# A minibinder for Neisseria single-stranded DNA-binding protein

The starting design is a 63-residue minibinder with a helix and three strands, set against a sheet and neighbouring loops of Neisseria single-stranded DNA-binding protein. All structures and binding effects here are computed, not measured.

Target: MPYDNTLHLMGFLGSDPEGGYFNDGTAHAKLSLAVNEKRRGRNGEQIEHTEWFSILLREKSAEFAMQYLKKGNCVSVWGSIWSRHFTDKQGSERTLYEVRGNKVKFISAKQSEVSERDTGDGGAAAYLG

Starting design: DSEKELRREMEEEAEDIAEDLGADSVEMAVYPRENNRFILFADAKFDDGDYSLFTLEYRLKKQ

The predicted pose of the binder on its target:
Amino acid sequence: MPYDNTLHLMGFLGSDPEGGYFNDGTAHAKLSLAVNEKRRGRNGEQIEHTEWFSILLREKSAEFAMQYLKKGNCVSVWGSIWSRHFTDKQGSERTLYEVRGNKVKFISAKQSEVSERDTGDGGAAAYLG
Amino acid sequence: DSEKELRREMEEEAEDIAEDLGADSVEMAVYPRENNRFILFADAKFDDGDYSLFTLEYRLKKQ
């Protein structure tokens, strides 16, 4: 049966990767990724929006992130999105969404084209921090 | 020790979530962050070799 479950995000890290190793030796890390977009509003004005994603990495990609990536780096993340359905202890049905990052690529230490943002509003990265 | 109590609470919640997900076991690691915050990483493992990696964040109560 054909299928595809592919996610690609590119953005800027709002903080240094956080992580370490479990007792069984498995590496883990969390990235806080800011994806900035500009779009046109209803009246033609330019609206800037920053969407924040938490990306959890495991094993080799976690080790790479912890060793080489820093706050402010531009990175690309490839992975997949998964859901798990369960009933919690209060009897409520819940859905947990997981973004599984399986590849991370360093793009640059500075914002590329977007680095010319003229905002002084303490952007999403500062807000996250 | 309030930090030990918080760690215990975080670990218990992660174990509960892993159980509710139907996991076979869970590995955990807890790290301090600034402003009396703590983050727990949990790797819930299933019989078929699949996993669910998630985090919990807690803060020690101020005053």

The binder's Y31, F41 and L53 lie on the target surface around F22, H28 and L56. Its third strand runs past the target's R84, E98 and R100, while its helix reaches the target's F86 and K89. Each variant is built on the current lead, initially this design, and compared with it.

## D20->E + F41->H + L53->V

D20->E + F41->H + L53->V is expected to hurt binding greatly. On the binder's helix, E20 gives up the contacts aspartate makes with target F86 and K89. In the sheet, H41 no longer reaches target E18, G19 or A29, and the shorter V53 leaves target F22. Thinner packing is a plausible cause, though the three effects cannot be separated.

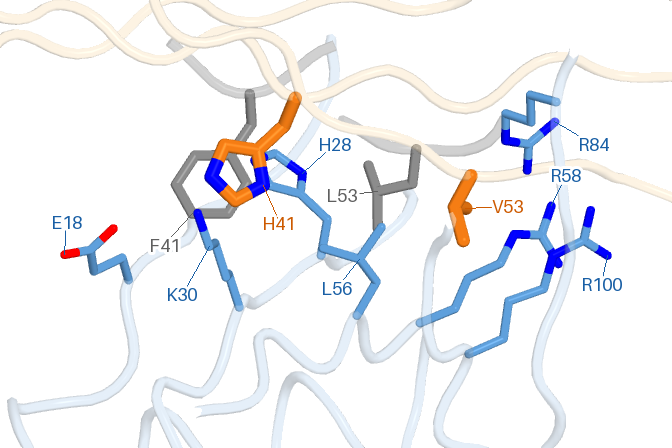
F41->H and L53->V near target H28, K30 and L56, with old side chains gray, new ones orange and target residues blue. Each close-up shows one of several predicted models, with close polar atoms joined by dashes; the text goes by what most predictions agree on, which may be fewer bonds.

## E34->L + A42->P

With E34->L + A42->P, predicted affinity decreases sharply, and no reliable pose emerges. Binder E34 has no stable target contact and A42 only grazes target F22, so lost contacts explain little. Proline lacks a backbone NH and may disrupt the second strand.

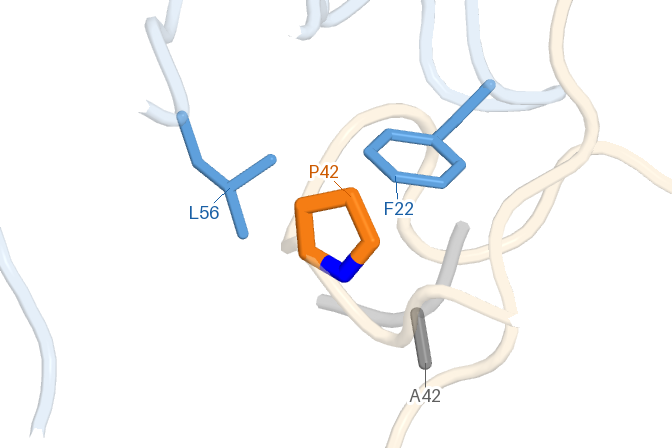
A42->P beside target F22 and L56, with the variant overlaid on the earlier pose.

## A42->G + D43->R + E57->L

Predicted affinity decreases with A42->G + D43->R + E57->L. Reversing the charge at binder position 43 swaps a salt bridge to target R58 for one to target D24, which binder K45 then loses. L57 cannot keep glutamate's bridge to target K30, and G42 still only brushes target F22. The net loss of charge pairing may account for the decline.

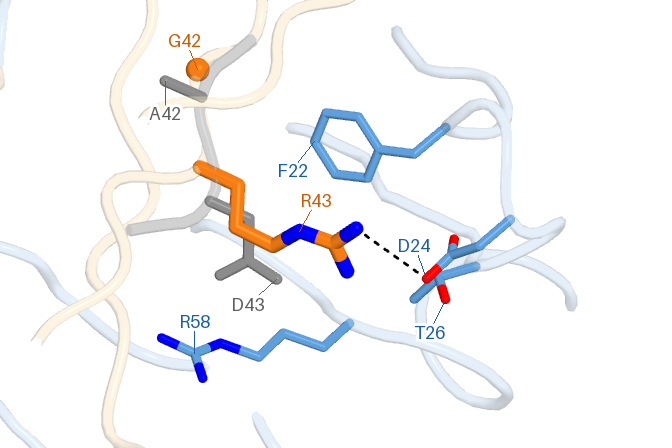
D43->R and A42->G with target F22, D24 and R58.

## F41->Y + K45->H

F41->Y + K45->H is expected to hurt considerably. Binder Y41 hydrogen-bonds to the backbone of target E18 but stops packing on G19 and A29, and binder Y31 loses its bond to the target's Y21 backbone. H45 gives up the salt bridge to target D24. The added hydroxyl may unsettle the closely fitted aromatic pair at 31 and 41.

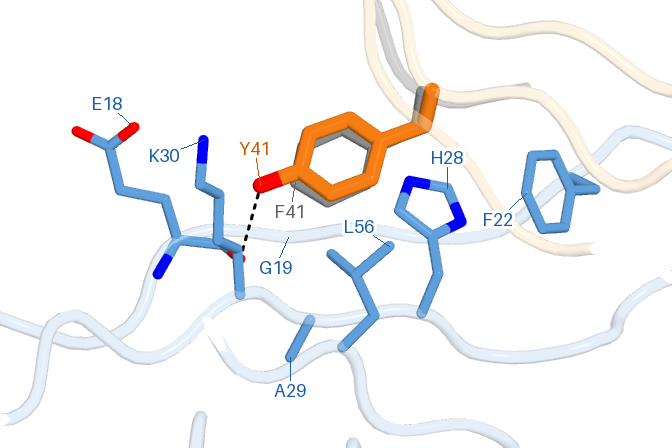
F41->Y among target E18, G19, F22, H28 and K30.

## L21->Y + E27->D + S52->A

L21->Y + E27->D + S52->A brings a large decrease in predicted affinity. Binder L21 rests on target R84, F86 and L96, whereas the bulkier tyrosine only skims R84. A52 lacks the hydroxyl that bonds to target E98, and D27 stays on target F22. The pose shifts, perhaps because the helix and third strand both lose their footing near target R84.

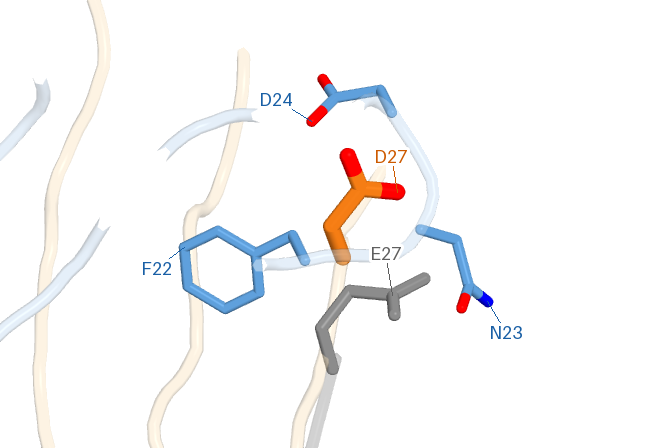
E27->D next to target F22, N23 and D24.

## D16->N + L21->I

D16->N + L21->I leaves predicted affinity about the same, so the lead is unchanged. Binder N16 packs on target K89 as aspartate does. I21 loses target L96 but keeps R84 and F86, suggesting that those are the contacts this helix position needs.

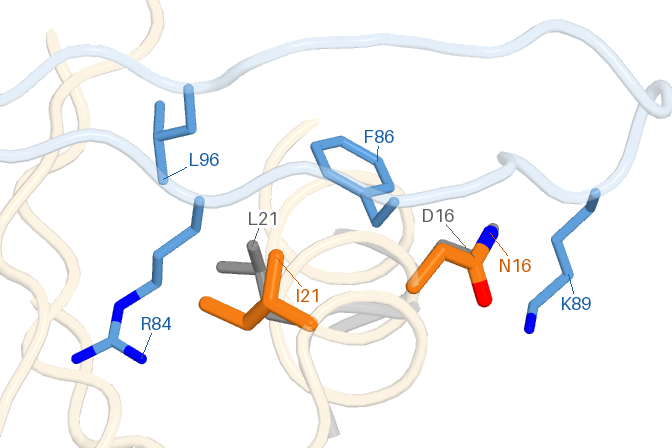
L21->I and D16->N facing target R84, F86, K89 and L96.

## S52->T + L53->M

S52->T + L53->M is expected to help, and becomes the current lead. On the binder's third strand, T52 hydrogen-bonds to target R84 instead of E98 and also packs on L96. The longer, flexible M53 adds target H28 and R58 to leucine's contacts with F22 and L56, and its backbone bonds to E98. Fuller packing probably contributes, though neither substitution is tested alone.

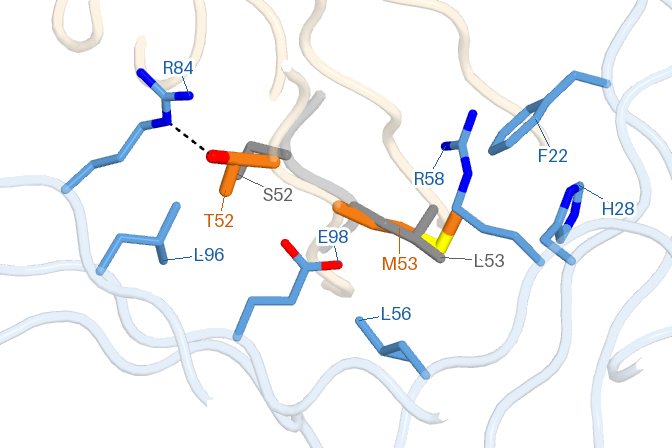
L53->M and S52->T against target H28, L56, R58, R84 and E98.

## L21->D + R37->N + E57->Y

Predicted affinity decreases steeply with L21->D + R37->N + E57->Y. Binder D21 forms a salt bridge with target R84 in place of leucine's nonpolar packing. N37 and Y57 forfeit bridges to target E18 and K30, respectively. The pose moves and the helix loses contacts with the target's 86–89 stretch, so the new ion pair seems poor compensation.

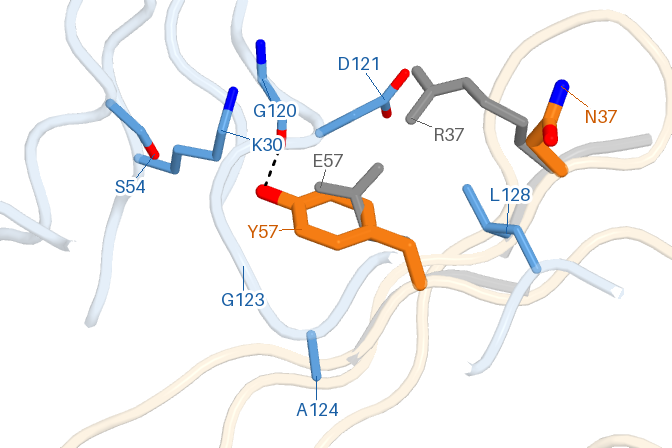
E57->Y and R37->N with target K30, S54 and A124, the old binder overlaid on the new pose.

## L21->M + M28->I + Y51->E

Predicted affinity increases with L21->M + M28->I + Y51->E, and all three are carried forward in the current lead. Binder E51 replaces tyrosine's packing with a salt bridge to target R58 and keeps the backbone bond to target R100. M21 retains target R84 and F86, while position 28 remains at the fringe of target F22. An acid between two arginines is the likeliest source of the gain, although it is not isolated.

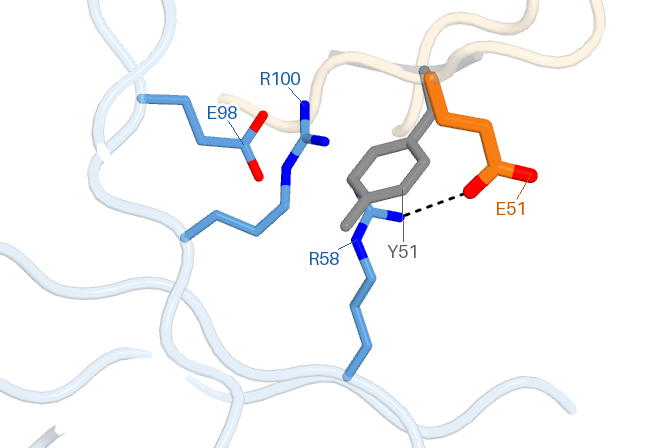
Y51->E near target R58, E98 and R100.

## E27->Q + F41->R + F46->S

E27->Q + F41->R + F46->S is expected to hurt severely, and the model cannot place the binder with confidence. In the lead, binder E27 lies on target F22 and D24, F41 spans the patch around target H28, and F46 rests on target R84. Removing both rings and putting a positive charge near target K30 could explain the result.

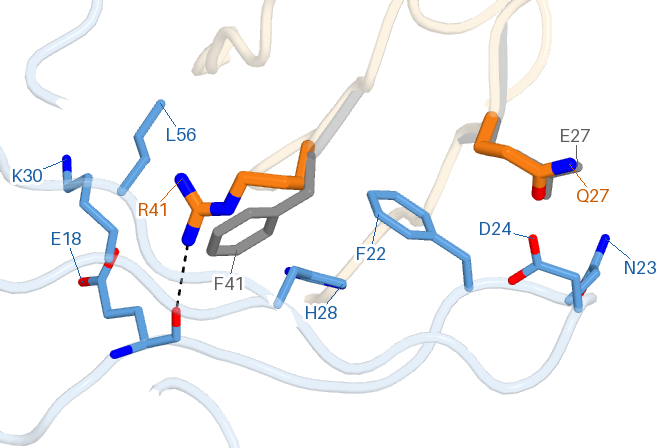
F41->R and E27->Q with target F22, D24, H28 and K30.

## D20->T + R37->K + F54->I

For D20->T + R37->K + F54->I, predicted affinity decreases markedly. Binder T20 still packs on target F86 and D88, but both it and binder E19 lack the lead's bridges to target K89. K37, though positive, does not keep arginine's bridge to target E18. Since I54 stays on target L96, the missing charge pairs are the more likely cause.

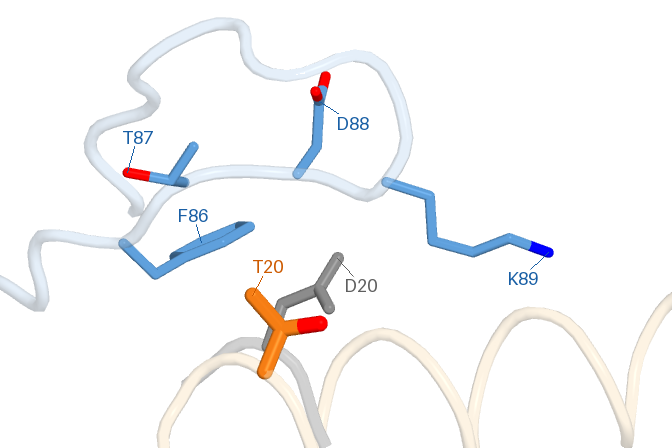
D20->T beside target F86, D88 and K89.

## E27->K + I28->S + F54->Y

E27->K + I28->S + F54->Y is expected to make little difference and is not kept. Binder K27 turns a like-charge encounter with target D24 into a salt bridge and bonds to target T26. Binder K45 loses its own bridge to D24, however, which may cancel the benefit. S28 remains peripheral, and Y54 keeps the contact with target L96.

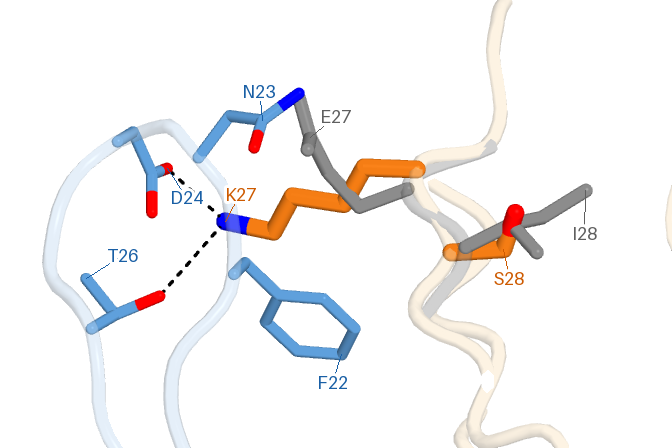
E27->K and I28->S near target F22, D24 and T26.

## E27->Y + Y31->L

A large decrease in predicted affinity follows E27->Y + Y31->L. Binder Y31 lies over target G19, G20 and H28 and hydrogen-bonds to H28 and the Y21 backbone. Leucine keeps only the G19 contact. Y27 preserves its packing on target F22 and D24, although binder K45 loses its bridge to D24. The lost ring and hydroxyl at 31 probably matter most.

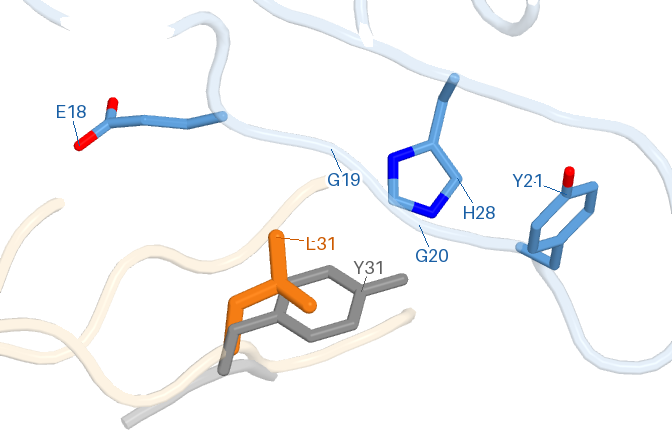
Y31->L over target G19, G20, Y21 and H28.

## A29->L + K45->Y + T52->G

A29->L + K45->Y + T52->G is expected to hurt substantially. Binder G52 has no side chain to bond with or pack on target R84, and glycine may also loosen the strand. Y45 abandons the salt bridge to target D24. Binder L29 touches target F22 just as alanine does, gaining no new partner for its bulk.

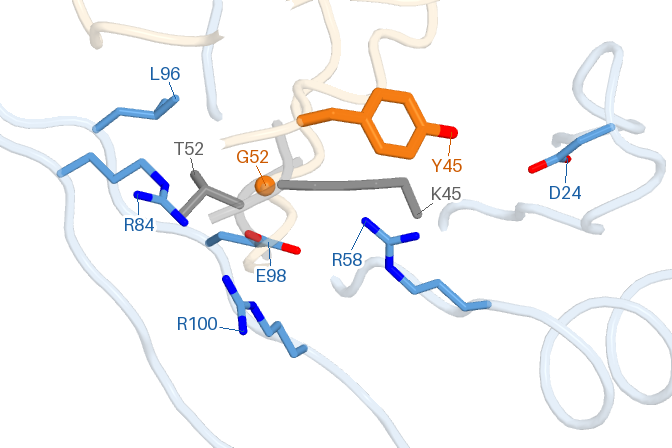
T52->G and K45->Y with target D24, R58, R84 and E98.

## F41->L + E57->K

With F41->L + E57->K, predicted affinity decreases. Binder L41 holds target H28, A29 and K30 but falls short of E18, G19 and F22. K57 puts a positive charge beside target K30, where glutamate forms a salt bridge. Reduced coverage and repulsion may both contribute.

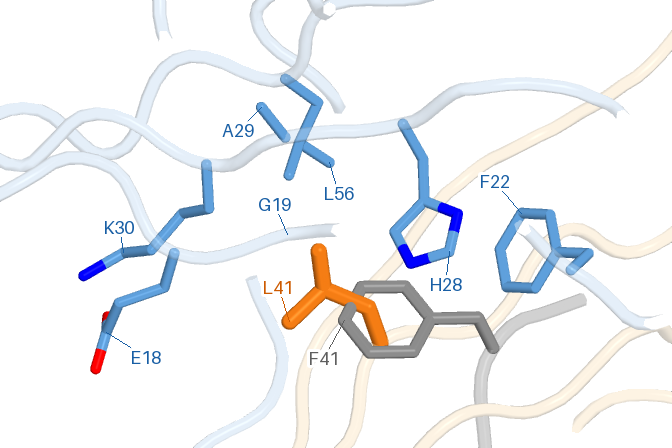
F41->L against target G19, F22, H28, A29 and K30.

## E27->D + I28->L + N36->G

Predicted affinity is essentially unchanged by E27->D + I28->L + N36->G, and the lead stands. Binder D27 still packs on target F22, L28 only brushes it, and loop position 36 has no lasting target contact either way. This suggests that the earlier decline involving E27->D comes mainly from positions 21 and 52.

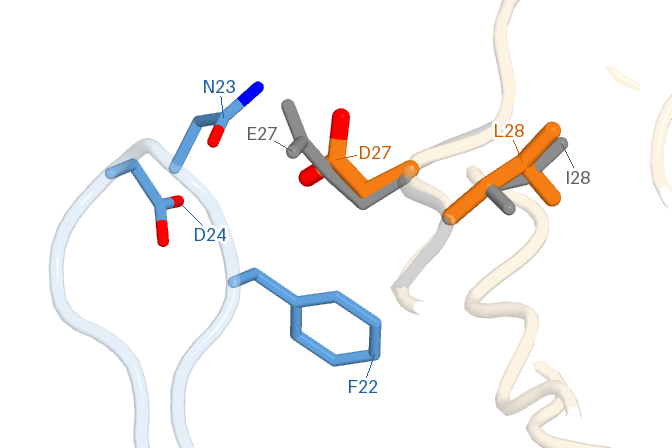
E27->D and I28->L beside target F22, N23 and D24.

## I39->L + F41->L + M53->L

I39->L + F41->L + M53->L is expected to hurt. Binder L39 adds a contact with target K30, but L41 covers only target H28 and A29. L53 trades target H28 for F22, and binder E57 loses its bridge to target K30. As in the other F41->L variant, binder Y31 bonds to the backbone of target G20 instead of Y21, hinting that the phenylalanine helps position it.

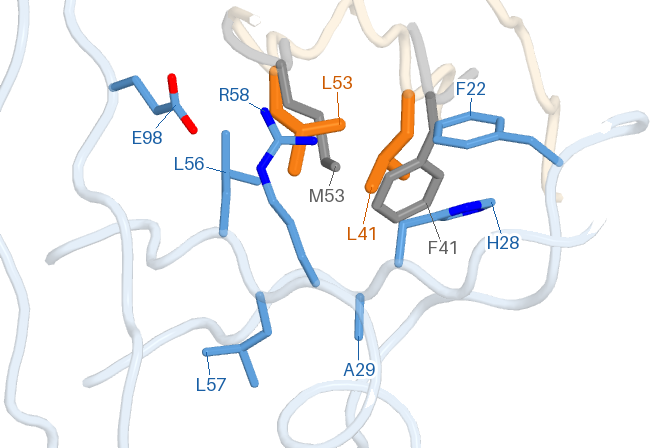
M53->L and F41->L among target F22, H28, L56 and R58.

## The resulting design

The best design carries L21->M + M28->I + Y51->E + S52->T + L53->M. Its modelled interface is confident, and its predicted affinity is far higher than that of the start.

Final design: DSEKELRREMEEEAEDIAEDMGADSVEIAVYPRENNRFILFADAKFDDGDETMFTLEYRLKKQ

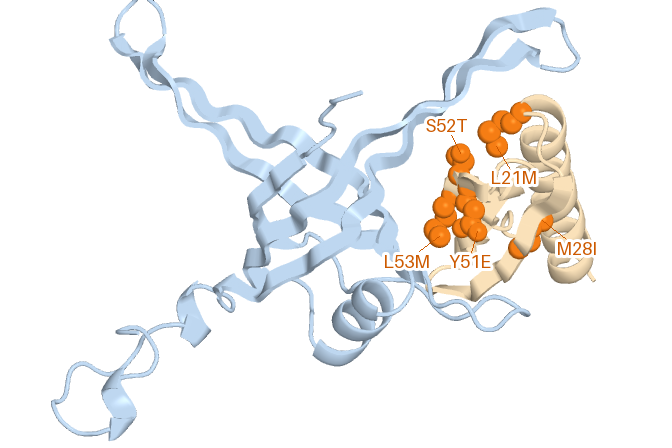
The whole final complex, target in pale blue and binder in pale orange, with side chains that differ from the start as orange spheres.

## What this target wants

The predictions favor binder Y31 and F41 over the target's G19, F22 and H28, the tyrosine supplying hydrogen bonds and the phenylalanine broad nonpolar coverage. On the third strand they favor an acid at 51 facing target R58, threonine at 52 against R84, and methionine at 53 reaching H28 and L56. Helix position 21 suits a medium-sized aliphatic side chain on target R84 and F86.

Around this core, the predictions favor keeping the charge pairs: binder E19 and D20 with target K89, R37 with E18, D43 with R58, K45 with D24, and E57 with K30. Binder positions 16, 27, 28 and 36 appear more tolerant.

Changes to avoid include replacing either ring at 31 or 41, tyrosine or aspartate at 21, proline at 42, and removing the hydroxyl at 52. Because every variant combines substitutions, these position-by-position preferences remain inferences.